A nanobody against a Pseudomonadaceae response regulator receiver domain

The nanobody covers a mixed surface on this receiver domain: a helix bearing hydrophobic side chains and arginines, the loop and strand that follow it, and neighbouring patches that include the C-terminal region. All structures here are modelled, and every statement about binding rests on computation rather than experiment.

Target: MKKVLLIDDDDDILIEVQEVISGLGFACYCAASVDAAIGEVKMHPDLDLIISDLRLPDQSGLRLLQLLAAENTSARSIPVIITSGHADRDDVVNLFRNGAVDFLPKPIHYEHLVALLGKMFPTHQMT

Starting nanobody: QVQLVESGGGLVQAGGSLRLSCAASGFTFDDYSMHWYRQAPGKEREWVAAINADGDRMHYADSVKGRFTISRDNAKNTVYLQMNSLKPEDTAVYYCNVKVLEDEYSVEDYWGQGTQVTVSA

A model of the two together, with the target as the first chain:
Amino acid sequence: MKKVLLIDDDDDILIEVQEVISGLGFACYCAASVDAAIGEVKMHPDLDLIISDLRLPDQSGLRLLQLLAAENTSARSIPVIITSGHADRDDVVNLFRNGAVDFLPKPIHYEHLVALLGKMFPTHQMT
Amino acid sequence: QVQLVESGGGLVQAGGSLRLSCAASGFTFDDYSMHWYRQAPGKEREWVAAINADGDRMHYADSVKGRFTISRDNAKNTVYLQMNSLKPEDTAVYYCNVKVLEDEYSVEDYWGQGTQVTVSA
Repeated sequence: MKKVLLIDDDDDILIEVQEVISGLGFACYCAASVDAAIGEVKMHPDLDLIISDLRLPDQSGLRLLQLLAAENTSARSIPVIITSGHADRDDVVNLFRNGAVDFLPKPIHYEHLVALLGKMFPTHQMT
Repeated sequence: QVQLVESGGGLVQAGGSLRLSCAASGFTFDDYSMHWYRQAPGKEREWVAAINADGDRMHYADSVKGRFTISRDNAKNTVYLQMNSLKPEDTAVYYCNVKVLEDEYSVEDYWGQGTQVTVSA
């Protein structure tokens, strides 16, 4: 079973997107802050994907990327996708410099999420 | 205008190796992550590998881990895919991809025309 960590400080987004991801047959973990997300990564070093909001209450998703890049563990190898409702060119450049593999503009549409997961995990049997 | 041109595909026997290249132009190459995707006949396009702008962080699909290596040369605006221990299941058209911010709210995908890789049993 593929494991996804979803990071967003909006509880409604977490619930809605988690239900979609879980309904597709993924294990979906949630965090509402960078500090909580780092805790989840430590508890689940076998995470296959992180989907993180750019703007979080304690720190940015950019800082999350920097913290993961500094790891000498499997956490450094977990692909990270950043979501945002608003990003300028400098934000996007900094995300990709710091190891983001993709960027998803908000609102996150069901079809886009299904397509993304299907391309990244083509052998995963979606339900 | 963004342009990506893949090369290096061909016919190879199982267990063999190929090295793909993607020459990029029309954007600030060293600001962006680069990706490889592939599409086998009758299947959806699937992600293969990614490399960050600085070239020091790489990610791979499970099906290619340990066999494929992505790299980049920012002085030449080129991304590479070294494919070793090739299997018939690796037969596909391989595409280079970049996601570029076009305006404040729009990230556009750009694709090359692809290069065919055929792995015979």

Numbering is sequential along each chain, not by an antibody scheme. Each step is compared with the template, the best design so far.

1. K99L, in CDR3, is predicted to bind far more weakly. Binder Lys99 packs against target Asp102 and forms a salt bridge with it. Leucine cannot pair with that charge, and the variant has no reliably modelled binding mode. The starting design remains the template.

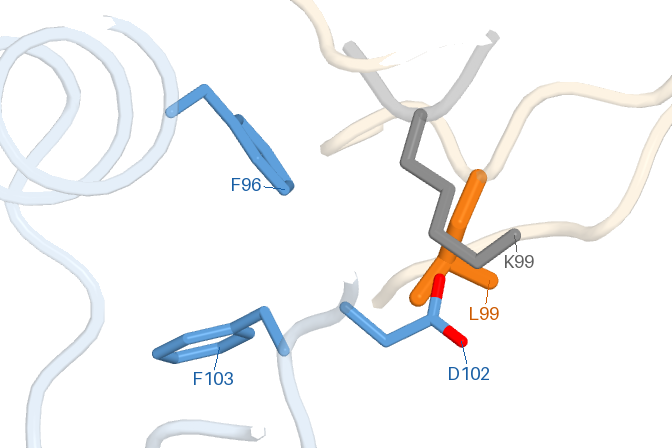
K99L beside target Phe96, Asp102 and Phe103, with the old side chain gray, the new one orange and target residues blue. The close-ups each come from a single predicted structure, whose polar contacts are dashed; the text follows the consensus of the predictions, so the two can differ.

2. R57A, in CDR2, is predicted to be damaging and is dropped. Binder Arg57 lies against target Ala69 and Arg76, despite the like charge, and hydrogen-bonds to the Asn98 backbone. Alanine probably lacks the reach for these contacts, though its placement is uncertain.

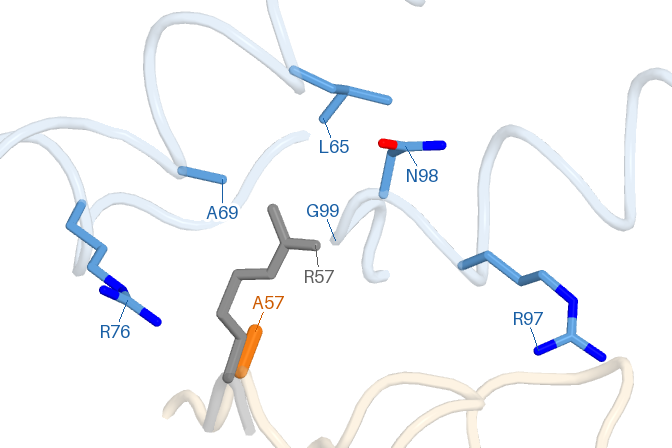
R57A with target Ala69, Arg76, Asn98 and Gly99.

3. With D56F, also in CDR2, predicted affinity falls, and the template stays. Binder Asp56 hydrogen-bonds to target Arg76 through its backbone, which phenylalanine could also do. The variant's docking is too uncertain to reveal a cause.

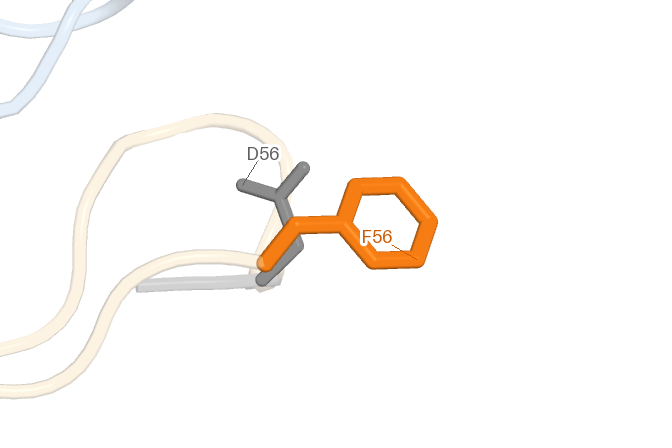
D56F, with no target residue near enough to be drawn.

4. L101I, in CDR3, is predicted to bind more tightly and becomes the template. Binder Leu101 rests on target Arg89 and Val92, while isoleucine keeps only Val92. The contacts do not explain the gain, although the branched side chain may suit the loop's shape.

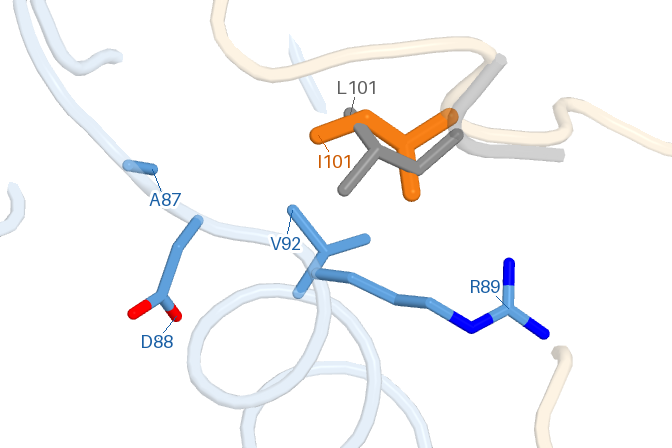
L101I near target Ala87, Asp88, Arg89 and Val92.

5. S33P, in CDR1, is predicted to be highly advantageous and is carried forward. Binder Ser33 touches target Phe96 and hydrogen-bonds to the Ala100 backbone. Proline gives up that bond but sits against both Phe96 and Val101, plausibly a better match for this nonpolar patch. Binder Asn52 and Asp54 gain packing on target Gly99 and Arg97, respectively, and binder Arg57 moves away from target Arg76.

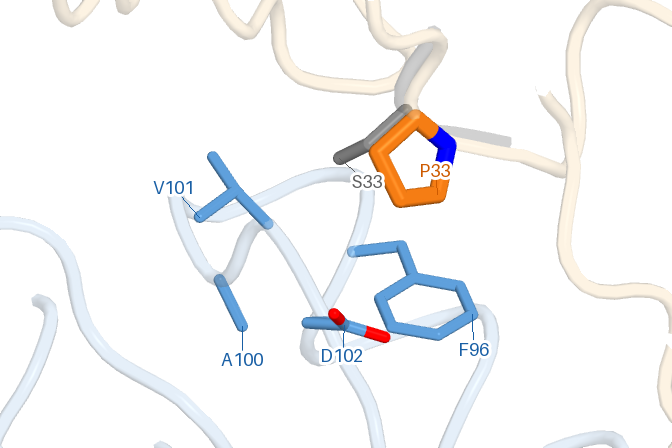
S33P with target Phe96, Ala100, Val101 and Asp102.

6. D30S, in CDR1, is predicted to be neutral and is not kept. Both aspartate and serine merely graze target Arg97, so the charge seems to matter little at this edge.

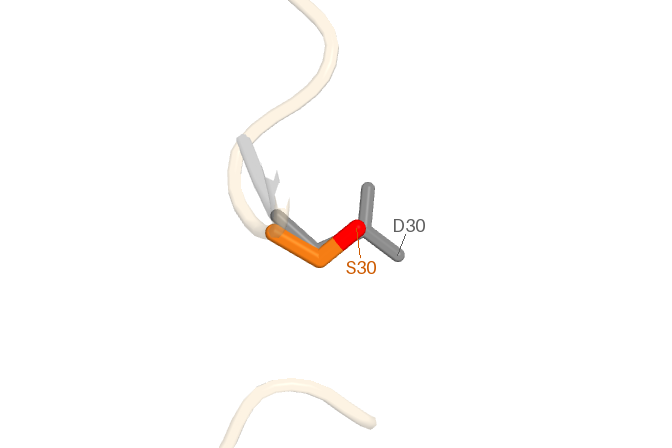
D30S, with no target residue within drawing range.

7. D31N, in CDR1, leaves predicted affinity about level, and the template is unchanged. Binder Asp31 forms salt bridges with target Arg89 and Arg97 and contacts Val93. Asparagine keeps Val93 and hydrogen-bonds to Arg97, while binder Tyr32 loses a hydrogen bond to Arg89. A neutral polar group of similar shape apparently suffices.

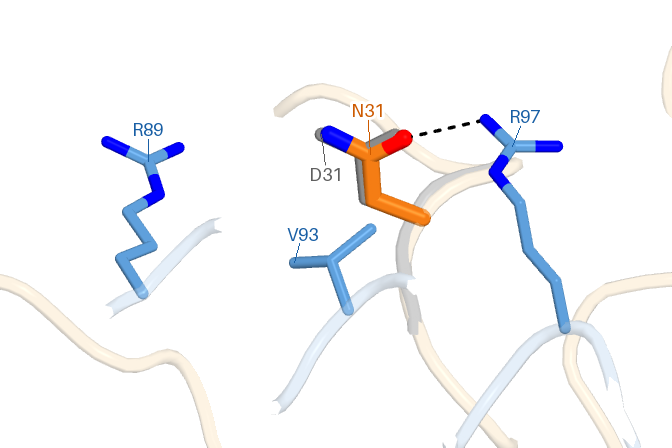
D31N among target Arg89, Val93 and Arg97.

8. K99L, now on the template carrying Pro33 and Ile101, is predicted to be strongly deleterious and is discarded. Leucine reaches target Phe103, but the salt bridge to target Asp102 is gone. The new hydrophobic contact seems a poor exchange for the charge pair.

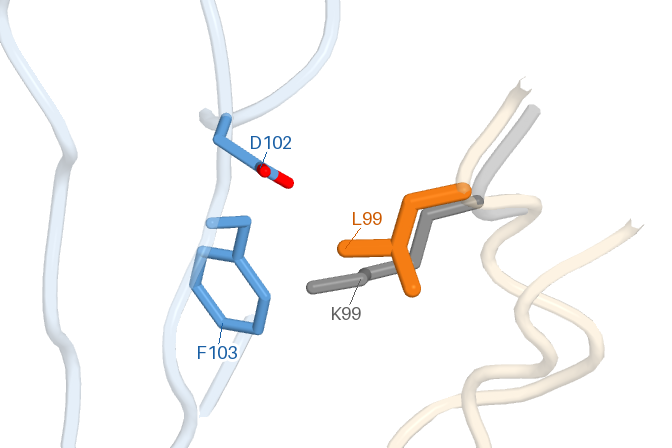
K99L next to target Asp102 and Phe103.

9. A50M, N52H and H59L, together in CDR2, score far below the template and are rejected. Methionine keeps alanine's contact with target Val101. His52 hydrogen-bonds to the target backbone at Gly99, where Asn52 uses Arg97. Leu59 still touches target Ser77 and Pro79, but loses histidine's hydrogen bond to the Ser77 backbone and its packing on Ile78 and Val101. The backbone bond from binder Ala53 to target Phe96 also disappears. A new salt bridge from binder Asp56 to target Arg76 apparently cannot compensate, and no single substitution can be blamed.

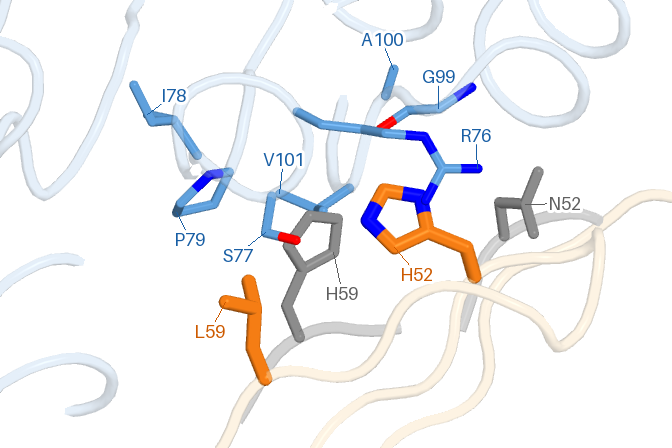
H59L and N52H with target Ser77, Ile78, Pro79, Gly99 and Val101.

10. Y32F in CDR1, D54G in CDR2 and D103E in CDR3 are jointly predicted to be beneficial, giving a new template. Phe32 stays on target Phe96 but lacks tyrosine's hydrogen bond to Arg89. Gly54 surrenders the salt bridge and packing with target Arg97, and Glu103 only brushes Arg89, where aspartate has no stable contact. Meanwhile, binder Tyr105 gains packing on target Gly85 and Phe103 and a hydrogen bond to the Ser84 backbone. This CDR3 adjustment may account for the gain, but the three substitutions cannot be separated.

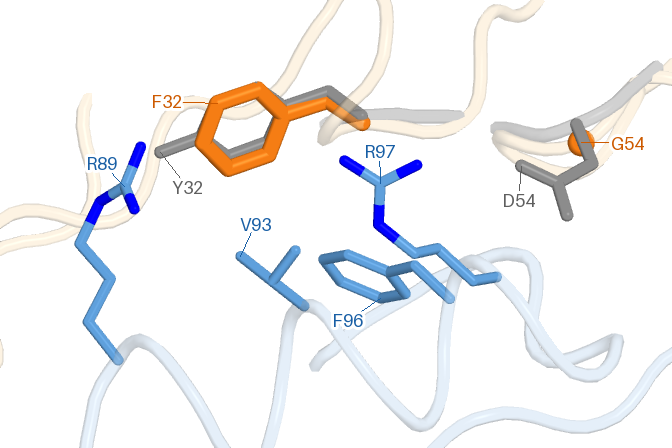
Y32F and D54G near target Arg89, Val93, Phe96 and Arg97.

11. Predicted affinity falls sharply with I101S, in CDR3, so isoleucine stays. In this template, binder Ile101 nestles among target Arg89, Val92, Phe96 and Phe103. Serine retains only the backbone hydrogen bond to Arg89, and binder Tyr105 loses its bond to Ser84 and its packing on Phe103. A small polar side chain probably leaves this hydrophobic patch underfilled.

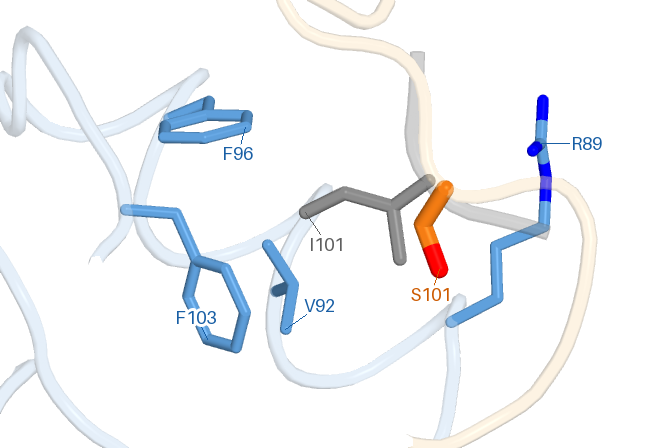
I101S with target Arg89, Val92, Phe96 and Phe103.

12. D30R, G54Y and Y105H, one in each CDR, are together predicted to bind more weakly and are not adopted. Arg30 brings a positive charge near target Arg97, while Tyr54, like glycine, hardly meets Phe96 or Arg97. His105 trades tyrosine's contacts with target Ser84, Phe103 and Pro105 for packing on His86 and Ala87 and hydrogen bonds to the Gly85 and Ala87 backbones. Repulsion, lost aromatic packing or both could be responsible.

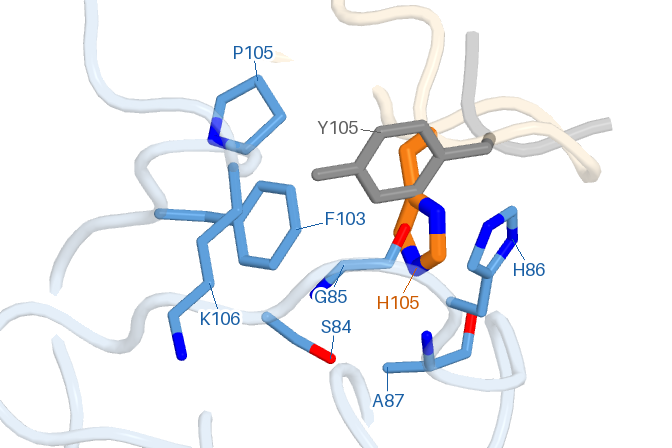
Y105H with target Ser84, Gly85, His86, Ala87, Phe103 and Pro105.

13. P33V, in CDR1, is predicted to be severely damaging, and proline is retained. Valine touches the same target Phe96 and Val101, yet binder His35, Asn52 and His59 lose packing on target Asp102, Gly99 and Ile78, respectively. Hydrophobicity alone seems insufficient here.

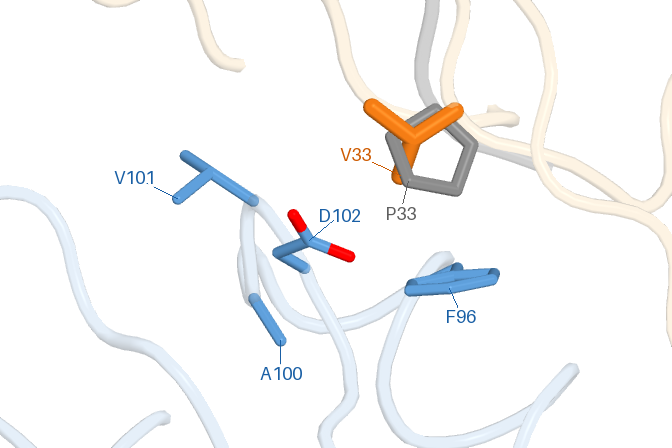
P33V with target Phe96, Ala100, Val101 and Asp102.

14. P33A also scores far below the template and is set aside. Alanine still meets target Phe96 and Val101, but binder His35 shifts its packing from target Asp102 to Val101, and binder Ile101 leaves Phe96. Since serine, valine and alanine all trail proline, its ring shape or backbone restraint may be what positions the surrounding residues.

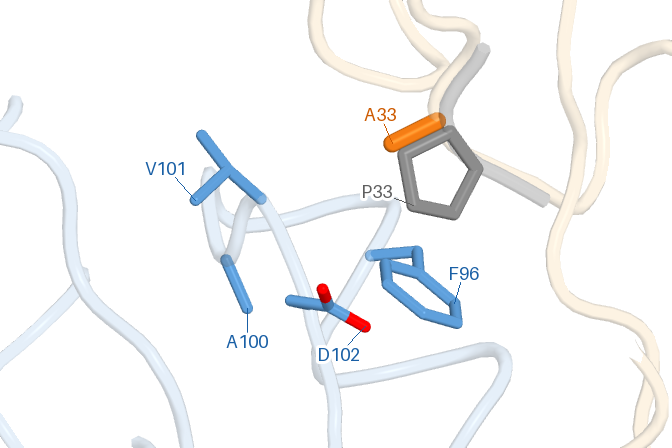
P33A with target Phe96, Ala100, Val101 and Asp102.

15. D31K and F32I in CDR1, with E102P in CDR3, are predicted to bind much more weakly, leaving the template in place. Lys31 keeps target Val93 but cannot form salt bridges with Arg89 and Arg97. Ile32 largely loses Phe96, and Pro102, like glutamate, only skims Arg89. Charge reversal, reduced packing and a stiffened CDR3 are all possible causes.

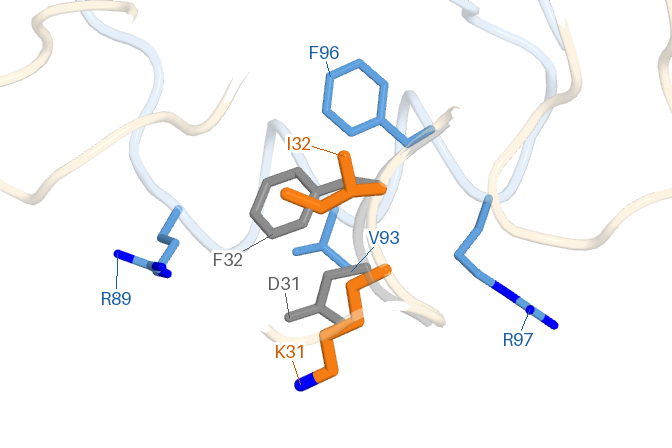
D31K and F32I with target Arg89, Val93, Phe96 and Arg97.

The best design is the template from step 10, carrying Y32F, S33P, D54G, L101I and D103E. It is predicted to bind far more tightly than the start, with a confidently modelled interface.

Final nanobody: QVQLVESGGGLVQAGGSLRLSCAASGFTFDDFPMHWYRQAPGKEREWVAAINAGGDRMHYADSVKGRFTISRDNAKNTVYLQMNSLKPEDTAVYYCNVKVIEEEYSVEDYWGQGTQVTVSA

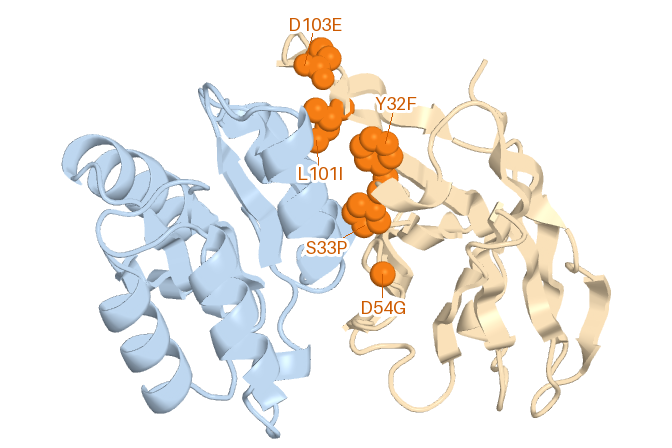
The final complex, with the target pale blue, the binder pale orange and side chains that differ from the start as orange spheres.

The predictions favor a binder that covers target Val92, Phe96, Val101 and Phe103 with well-fitted nonpolar side chains, especially proline at binder position 33 and isoleucine at 101. They also favor lysine at 99 to pair with target Asp102, and arginine over alanine at 57. Evidence from combined substitutions, which is less certain, supports aromatic rings at 32 and 105 and keeping Ala50, Asn52 and His59. Binder framework contacts with target Lys2, Lys119, Met120 and Pro122 are present in both the starting and final designs but are untested.

Individual salt bridges to target Arg89 and Arg97 appear dispensable: binder position 31 accepts aspartate or asparagine, and 30 accepts aspartate or serine. The predictions argue against replacing Pro33, removing the charge at 99, putting a small polar residue at 101 or phenylalanine at 56, and, more tentatively, placing positive charges at 30 or 31 opposite the target's arginines.